# Mutating a nanobody against an actinomycete SCP2 domain

The target is an SCP2 domain-containing protein from Actinomycetes, possibly a single domain of it: MSIEMPKVRYLSAEYLAELEKRGPRMPARPGLHVEIQYHIKDVPDGEDIKYYFRIHDGRLTEARLGTLEKSMCSLTMSYKNSVKVTTGELRPLVGLMTGRVRPSGDLARLRSMVPTLETEEFKALSSEVHDMTEY

The starting binder is a 116-residue nanobody (VHH): QVQLVESGGGLVQPRGSLRLSCAASGFTSEIYMMSWYRQAPGKEREMVSTINLLLDITNYSDSVKGRFTISRDNAKNTVYLHMNSLKPEDTAVYYCNAMTADDNPWGQGTQVTVSS

A model of the two together, with the target as the first chain:
């Protein structure tokens, strides 16, 4: 195993910080405000992982471990499926269609984020974080 | 926990129509996908139609395309299966299935019989 620096552990505070740093580079979508609670289940050798995103005008402003006091919507998935989504093995829309990514809450709000996920800007940012992530 | 109650089954003549209903209650998480399945005597349960409420996508098995329509009443947590041009081969118990973040319950089923 060679050392490739810097690397962050998937779903660590450091991993989420790298996502948050890149939020200002996301495509602007004025008026689009979303708070999404993530719940990752079946974590190897560990408790479930909860983290959340706050999105303001279409851009990620917070990516933090923990639970929102009140979230608009949530996404639940297994650890294995979350890795597959992050690495590109499982497309997010396929995950939603097959029940491997399970939404709850304000479904219209979640759907409003789909156009951002398809942009080249977002894909580039996601690739940057993926390239520095140890799973 | 989501509970699903199907209704609207019955005896119908060939080329007739029926509307099945599936009413959802007791849920603690949003239902984002609902499906109809059917099972004829001696056969395995098969998918008939699915509506994904997050993605606004519907799907149909080849055997019912063009004859059946799935729809939802957003105000009532109820999904419908509109069945037209019914054939004896459509005779089965029809089951509703729902998917939420936490659960994937089934209804008890409603019998549809198309006379031969």
């Amino acid at each position: 195993m060679s050392i490739e620096m810097p690397k962050v552990r998937y779903l660590s505070a450091e991993y989420l910080a790298e996502l948050e740093k890149r939020g200002p580079r996301m495509p602007a979508r004025p008026g689009l405000h979303v708070e999404i609670q993530y719940h990752i289940k079946d974590v190897p050798d560990g408790e479930d992982i909860k983290y959340y995103f706050r999105i303001h005008d279409g851009r990620l402003t917070e990516a933090r471990l923990g639970t929102l006091e009140k979230s608009m919507c949530s996404l639940t998935m297994s650890y294995k499926n979350s890795v597959k989504v992050t690495t590109g093995e499982l497309r997010p829309l396929v995950g939603l269609m097959t029940g491997r990514v399970r939404p709850s809450g304000d479904l219209a709000r979640l759907r409003s984020m789909v156009p951002t996920l398809e942009t080249e800007e977002f894909k580039a940012l996601s690739s940057e974080v993926h390239d520095m992530t140890e799973y | 926990q989501v509970q699903l109650v199907e209704s609207g089954g019955g005896l119908v003549q060939p080329r007739g129509s029926l509307r099945l209903s599936c009413a959802a209650s007791g849920f603690t998480s949003e239902i984002y996908m609902m499906s109809w399945y059917r099972q004829a005597p001696g056969k395995e349960r098969e998918m008939v139609s699915t509506i994904n409420l997050l993605l606004d996508i519907t799907n149909y098995s080849d055997s019912v395309k063009g004859r059946f329509t799935i729809s939802r009443d957003n105000a009532k947590n109820t999904v419908y299966l509109h069945m037209n041009s019914l054939k004896p081969e459509d005779t089965a118990v029809y089951y509703c299935n729902a998917m939420t973040a936490d659960d994937n319950p089934w209804g008890q089923g409603t019998q549809v019989t198309v006379s031969s």

The target site combines helical residues (Leu93, Leu96, Met97, Leu107, Arg111), strand residues (Thr76, Arg102, Pro103, Ser104) and loop residues (Gly99, Val101), making a largely hydrophobic surface with two arginines. Numbering is sequential along each chain and follows no antibody scheme. All structures and binding outcomes here are computed, with no measured affinities behind them.

In the starting design, Tyr32 of CDR1 rests against the target's Arg102, Pro103 and Leu107. In CDR2, Leu54 contacts target Leu96, Pro103, Leu107 and Arg111, while Leu55 meets Leu93, Leu96 and Met97. From CDR3, Met99 lies against target Gly99 and Arg102, and Thr100 makes a backbone hydrogen bond to Arg102.

## Design 1: Thr100Asn and Asp103Ser

As a result of Thr100Asn and Asp103Ser, both in CDR3, predicted affinity increases. Asn100 only grazes the target's Arg102, without the backbone hydrogen bond of Thr100, and binder residue 103 brushes that arginine both before and after. These contacts do not explain the gain, and neither mutation can be credited alone. Both are carried forward.

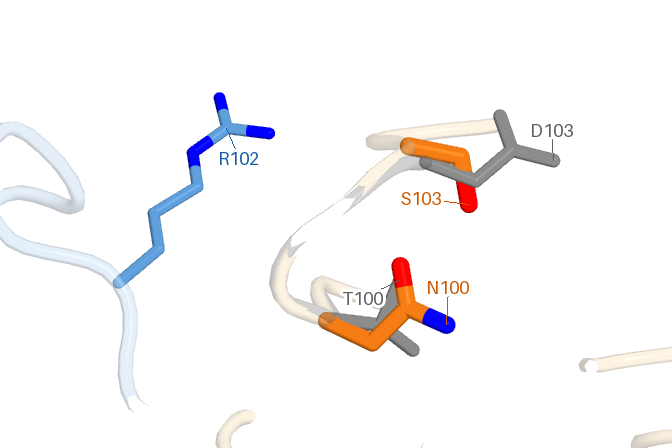
Thr100Asn and Asp103Ser near target Arg102, with old side chains in gray, new ones in orange and target residues in blue. The close-ups each come from a single predicted structure, whose polar contacts are dashed; only those that persist from model to model count as bonds in the text.

## Design 2: Glu30Asp

The Glu30Asp variant shows about the same predicted affinity as the best design so far. In CDR1, Glu30 lies against the target's Gly105, whereas the shorter Asp30 meets Ser104 and hydrogen-bonds to the Gly105 backbone. The charge is unchanged, and the new bond may do little more than replace one to water. Glu30 stays.

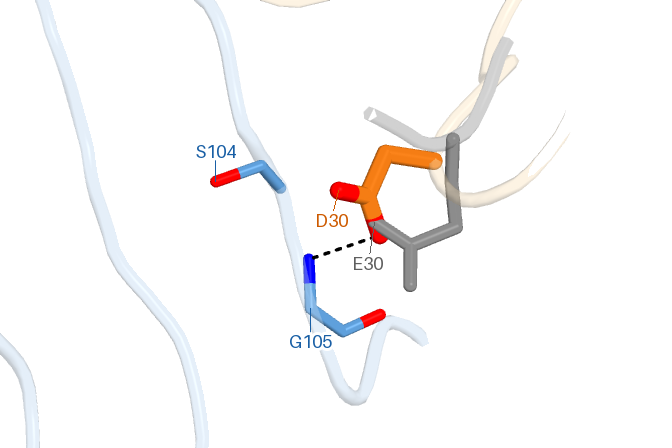
Glu30Asp beside target Ser104 and Gly105.

## Design 3: Leu54Pro

The Leu54Pro variant is predicted to bind far less tightly than the best design so far. Leu54 contacts the target's Leu96, Pro103, Leu107 and Arg111 and makes a backbone hydrogen bond to Arg111; with proline, no reliable complex emerges. Proline restricts the backbone and has no amide hydrogen, so it may distort this part of CDR2. Leu54 is retained.

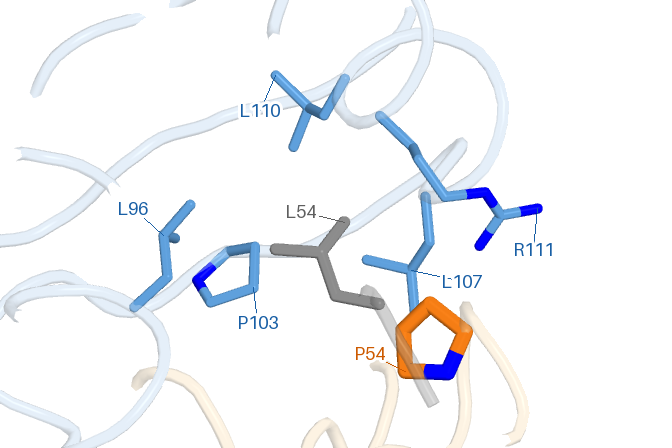
Leu54Pro overlaid on the earlier pose, with target Leu96, Pro103, Leu107 and Arg111.

## Design 4: Tyr32Leu

With Tyr32Leu, predicted affinity falls sharply. The CDR1 tyrosine lies against the target's Arg102 and Pro103, and the leucine variant has no dependable pose. An aromatic ring offers a flat face to arginine and proline, which a branched aliphatic side chain probably cannot match. Tyr32 stays.

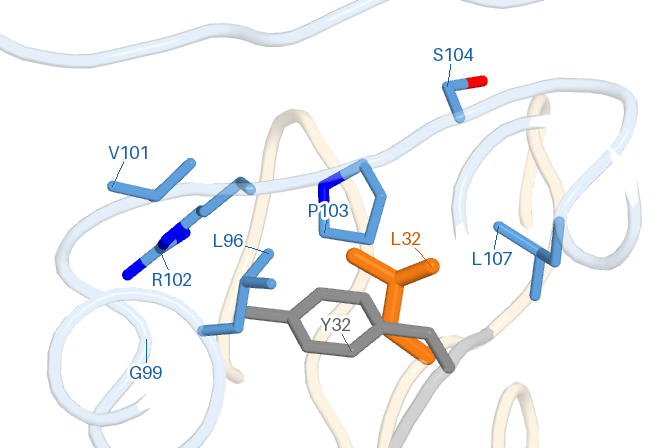
Tyr32Leu overlaid on the earlier pose, near target Arg102, Pro103 and Leu107.

## Design 5: Ser29Arg and Tyr32Asn

Combining Ser29Arg and Tyr32Asn in CDR1 gives a large predicted loss of affinity. Ser29 only skims the target's Ser104, while Tyr32 covers Arg102 and Pro103; the variant cannot be placed with confidence. Losing the ring is a plausible cause given design 4, although the added positive charge may contribute. Neither mutation is kept.

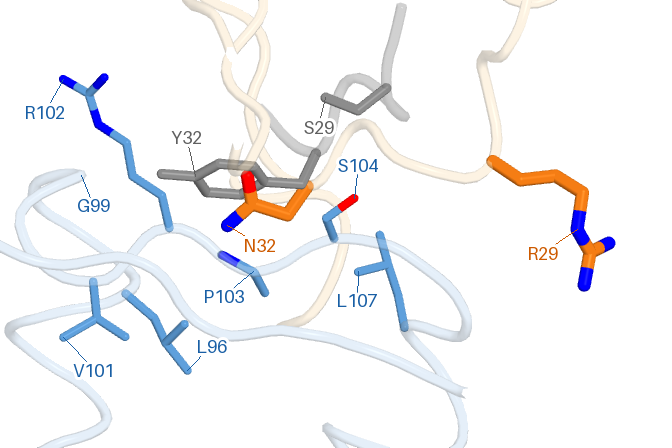
Ser29Arg and Tyr32Asn near target Arg102, Pro103 and Ser104.

## Design 6: Ile31Phe

The Ile31Phe variant is expected to bind more tightly than the best design so far. Neither side chain makes a stable target contact, so the interface offers no direct explanation. The larger ring may help to support CDR1 and the neighboring Tyr32, but that is conjecture. Phe31 is carried forward.

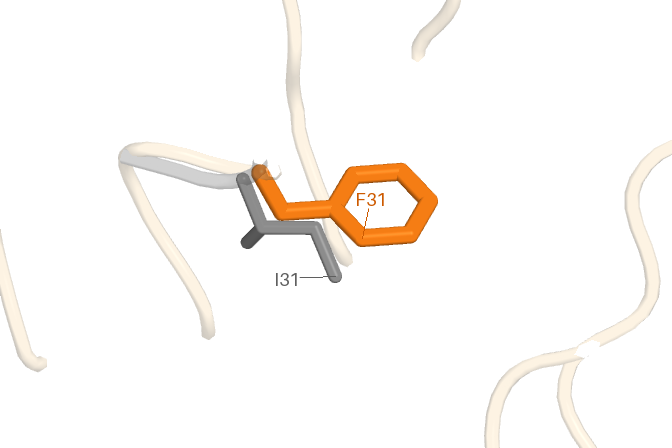
Ile31Phe, with no target residue close enough to be drawn.

## Design 7: Leu55Asn

As a result of Leu55Asn, predicted affinity drops steeply. Leu55 of CDR2 sits against the target's helical Leu96 and Met97, and the asparagine variant yields no credible pose. The two side chains are similar in size, which suggests that the difficulty lies in pressing a polar amide onto a hydrophobic surface. Leu55 stays.

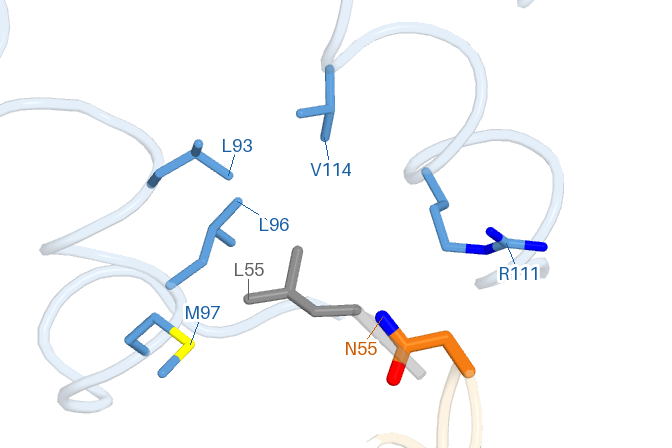
Leu55Asn overlaid on the earlier pose, near target Leu93, Leu96 and Met97.

## Design 8: Leu54Gly

The Leu54Gly variant shows a large loss of predicted affinity. In the best design so far, Leu54 reaches the target's Leu96, Pro103, Leu107, Leu110 and Arg111 and keeps its backbone bond to Arg111. With glycine, the binder's placement becomes uncertain. Removing the whole side chain takes away nonpolar contact and may also leave CDR2 too flexible. The mutation is dropped.

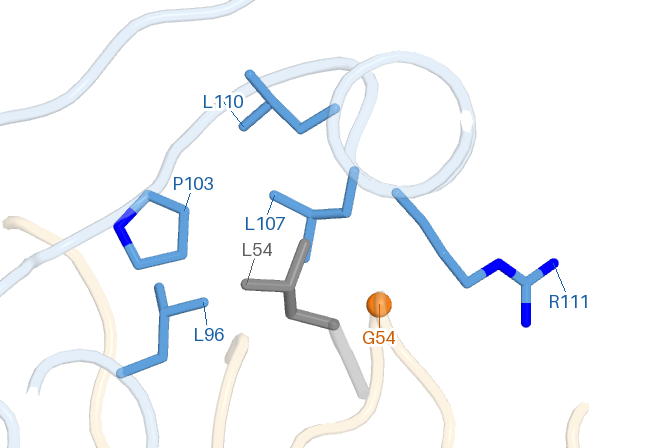
Leu54Gly among target Leu96, Pro103, Leu107, Leu110 and Arg111.

## Design 9: Glu30Asp and Leu55Tyr

The variant carrying Glu30Asp and Leu55Tyr is predicted to bind much more weakly than the best design so far, and it has no trustworthy pose. Beforehand, Glu30 has no lasting target contact, while Leu55 meets the target's Leu96 and Met97. Glu30Asp alone was neutral in an earlier background, so suspicion falls on Tyr55, which may be too bulky for this patch. That mutation is not tested separately, and neither is kept.

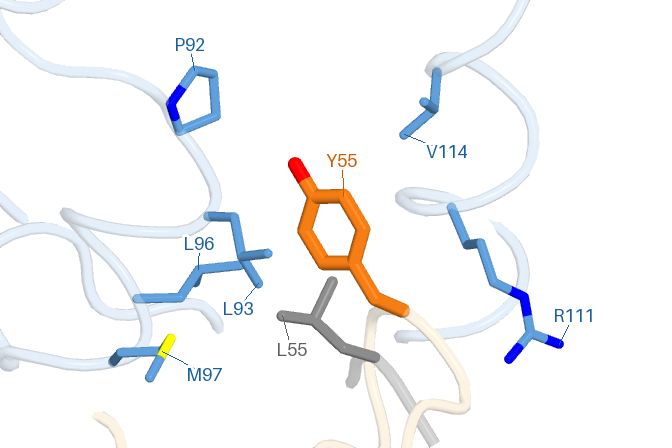
Leu55Tyr near target Leu93, Leu96 and Met97.

## Design 10: Glu30Trp

With Glu30Trp, predicted affinity decreases. Neither residue holds a steady contact with the target, so the contacts leave the loss unexplained. A large hydrophobic ring may be costly without a partner surface, or the negative charge shared by glutamate and aspartate may help near an arginine-bearing site. Glu30 remains.

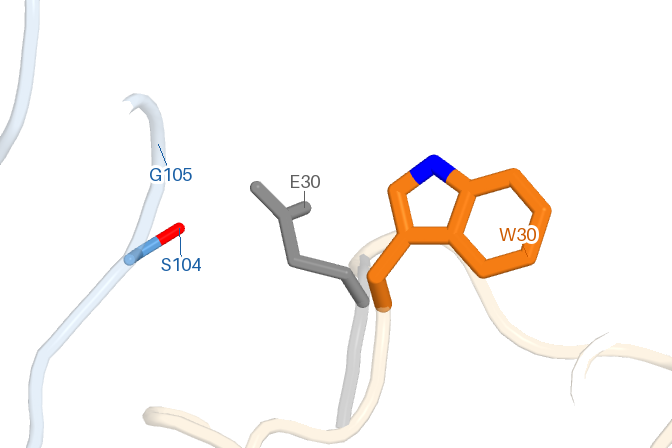
Glu30Trp with target Ser104 and Gly105.

## Design 11: Asn100Gly

The Asn100Gly variant brings a loss of predicted affinity. Both residues make only glancing contact with the target's Arg102, so no obvious interaction disappears. Glycine may loosen CDR3 next to Met99, one of the binder's contact residues. Asn100 is retained.

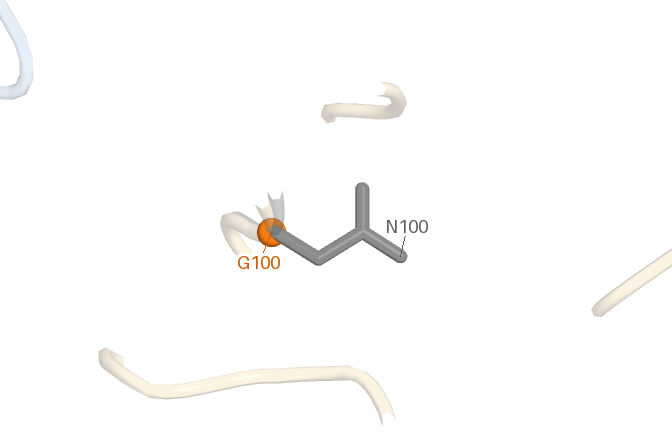
Asn100Gly, with no target residue near enough to be shown.

## Design 12: Leu54Ala

The Leu54Ala variant is predicted to bind more tightly than the best design so far. Alanine gives up the leucine's packing against the target's Leu96, Pro103, Leu107, Leu110 and Arg111, but preserves the backbone hydrogen bond to Arg111.

The long side chain is therefore dispensable in the model. Read alongside proline and glycine, this suggests that backbone shape matters most here: a methyl group may let CDR2 settle comfortably without the rigidity of one or the freedom of the other. Ala54 is carried forward.

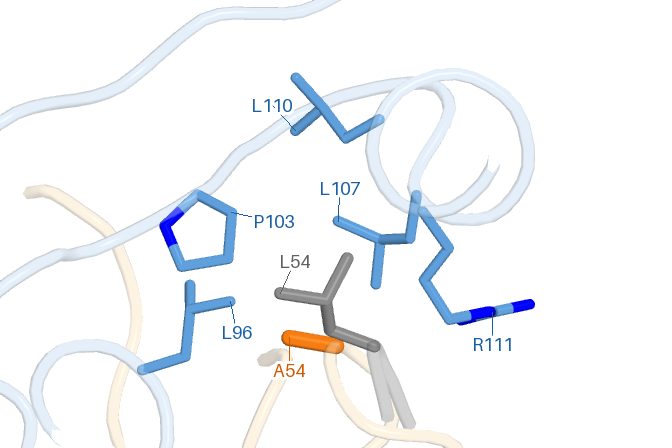
Leu54Ala among target Leu96, Pro103, Leu107, Leu110 and Arg111.

## Design 13: Leu53Gln

As a result of Leu53Gln, predicted affinity declines. Residue 53 keeps its backbone hydrogen bond to the target's Arg111, but the neighboring binder residue Asn52 loses its hydrogen bond to the backbone of target Leu96. The leucine may help hold CDR2 in a shape that permits both bonds. Leu53 stays.

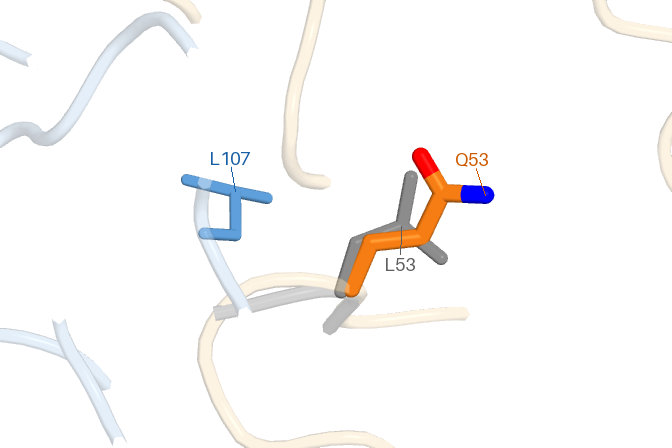
Leu53Gln near target Leu107.

## Design 14: Leu53Met and Ala54Ser

Together, Leu53Met and Ala54Ser produce a large predicted loss of affinity. Both original residues make backbone hydrogen bonds to the target's Arg111, and the variant finds no convincing pose. A more flexible side chain at 53 could unsettle the loop, and a hydroxyl at 54 could be poorly suited to its nonpolar surroundings. The two effects cannot be separated, and both mutations are discarded.

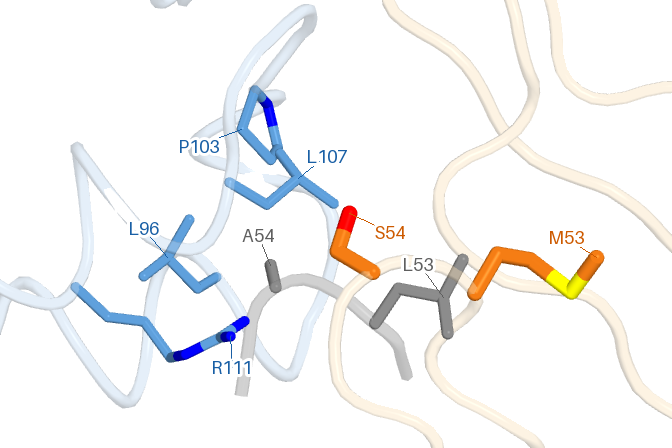
Leu53Met and Ala54Ser overlaid on the earlier pose, near target Leu96, Pro103, Leu107 and Arg111.

## Design 15: Asn100Tyr

The Asn100Tyr variant is expected to bind far less tightly than the best design so far. In that design, which now includes Ala54, Asn100 makes a backbone hydrogen bond to the target's Arg102. With tyrosine, the complex cannot be modelled reliably. The bulky ring may disturb the CDR3 conformation that supports this bond. Asn100 stays.

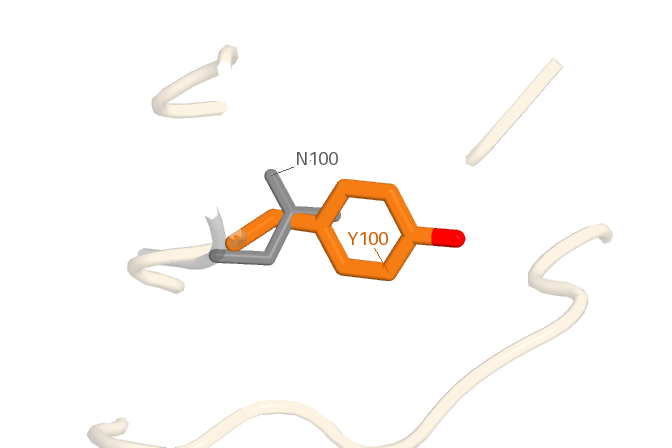
Asn100Tyr, with no target residue within drawing range.

## Design 16: Ala54Asp

With Ala54Asp, predicted affinity falls heavily. Ala54 makes a backbone bond to the target's Arg111, whereas the aspartate variant has no well-defined pose. A salt bridge to that arginine might seem possible, but the position also faces target Leu96, Pro103 and Leu107, where burying a carboxylate is probably costly. Ala54 is retained.

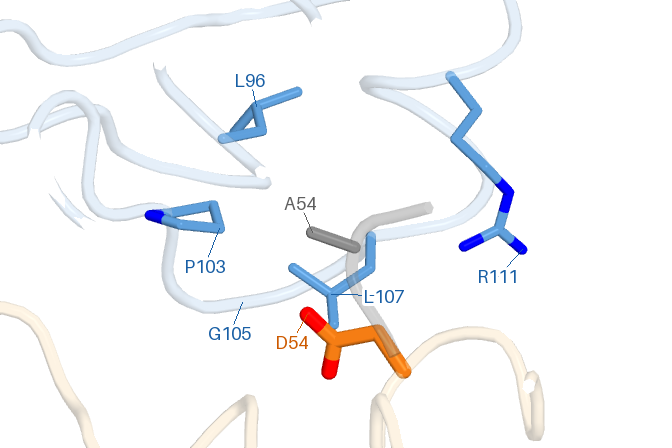
Ala54Asp overlaid on the earlier pose, near target Leu96, Pro103, Leu107 and Arg111.

## Design 17: Tyr32Gln and Asn100Arg

The pairing of Tyr32Gln and Asn100Arg gives a large predicted affinity loss and no dependable pose. Both positions engage the target's Arg102, Tyr32 by packing against it and Pro103, and Asn100 through a backbone bond. The variant removes the ring and introduces a like charge near that arginine, and either could be enough. Neither mutation is kept.

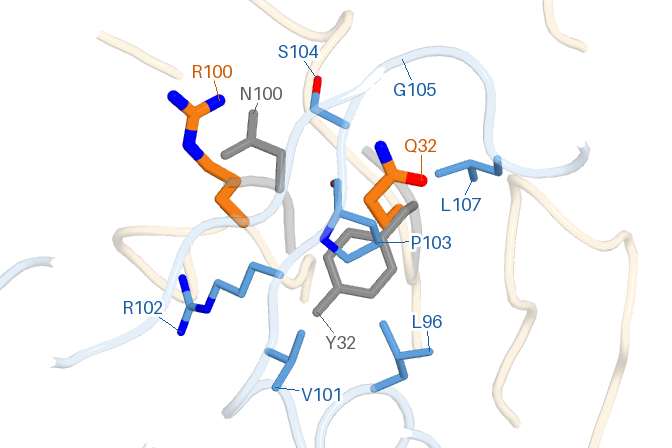
Tyr32Gln and Asn100Arg overlaid on the earlier pose, near target Arg102, Pro103 and Ser104.

## Design 18: Tyr32Leu

The Tyr32Leu variant, now made with Phe31 and Ala54 in place, is predicted to bind far more weakly than the best design so far. As in design 4, the tyrosine's contact with the target's Arg102 and Pro103 gives way to an uncertain pose. The gains elsewhere appear not to relieve the need for this ring. Tyr32 stays.

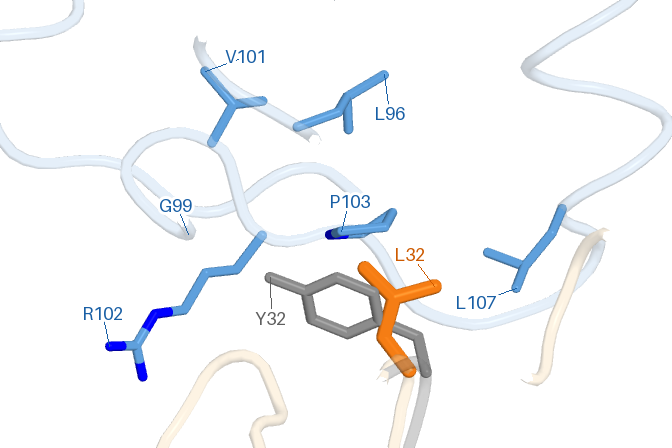
Tyr32Leu overlaid on the earlier pose, beside target Arg102, Pro103 and Leu107.

## The resulting binder

The best overall is design 12, which carries Ile31Phe, Leu54Ala, Thr100Asn and Asp103Ser: QVQLVESGGGLVQPRGSLRLSCAASGFTSEFYMMSWYRQAPGKEREMVSTINLALDITNYSDSVKGRFTISRDNAKNTVYLHMNSLKPEDTAVYYCNAMNADSNPWGQGTQVTVSS

It is predicted to bind far more tightly than the starting design, although confidence in its modelled interface is only moderate.

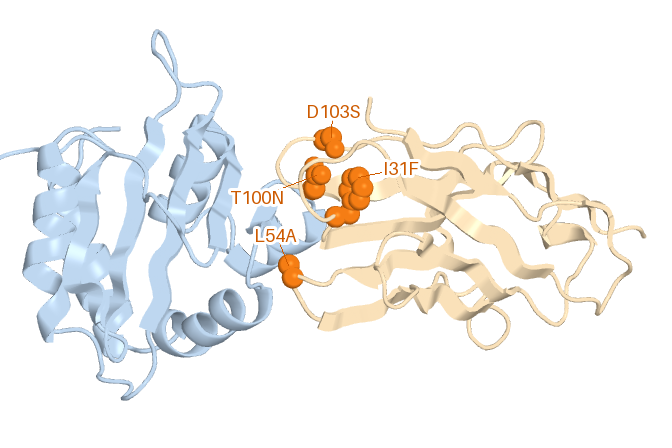
The final complex, with the target in pale blue, the binder in pale orange and side chains that differ from the start as orange spheres.

## What this target wants from a binder

The predictions favor tyrosine at binder position 32, against the target's Arg102 and Pro103, and leucine at 55, against its Leu93, Leu96 and Met97. Every variant that replaces either fares far worse, suggesting a need for an aromatic face at the first and a medium-sized hydrophobic side chain at the second.

The rest of CDR2 appears to depend on backbone geometry. Asn52 hydrogen-bonds to the backbone of target Leu96, Leu53 and Ala54 make backbone bonds to Arg111, and the binder's Asp56 lies against that arginine. The predictions prefer leucine to glutamine at 53 and a small nonpolar side chain at 54, where proline, glycine and aspartate are best avoided.

In CDR3, Met99 meets the target's Gly99 and Arg102, though like Asn52 and Asp56 it is never varied. At 100, where the backbone bonds to Arg102, asparagine is favored over glycine and tyrosine. Away from the steady contacts, the predictions favor phenylalanine at 31 and an acidic residue over tryptophan at 30. More contact is not in itself the goal: none of the retained mutations adds evident packing against the target when introduced, and Leu54Ala removes some.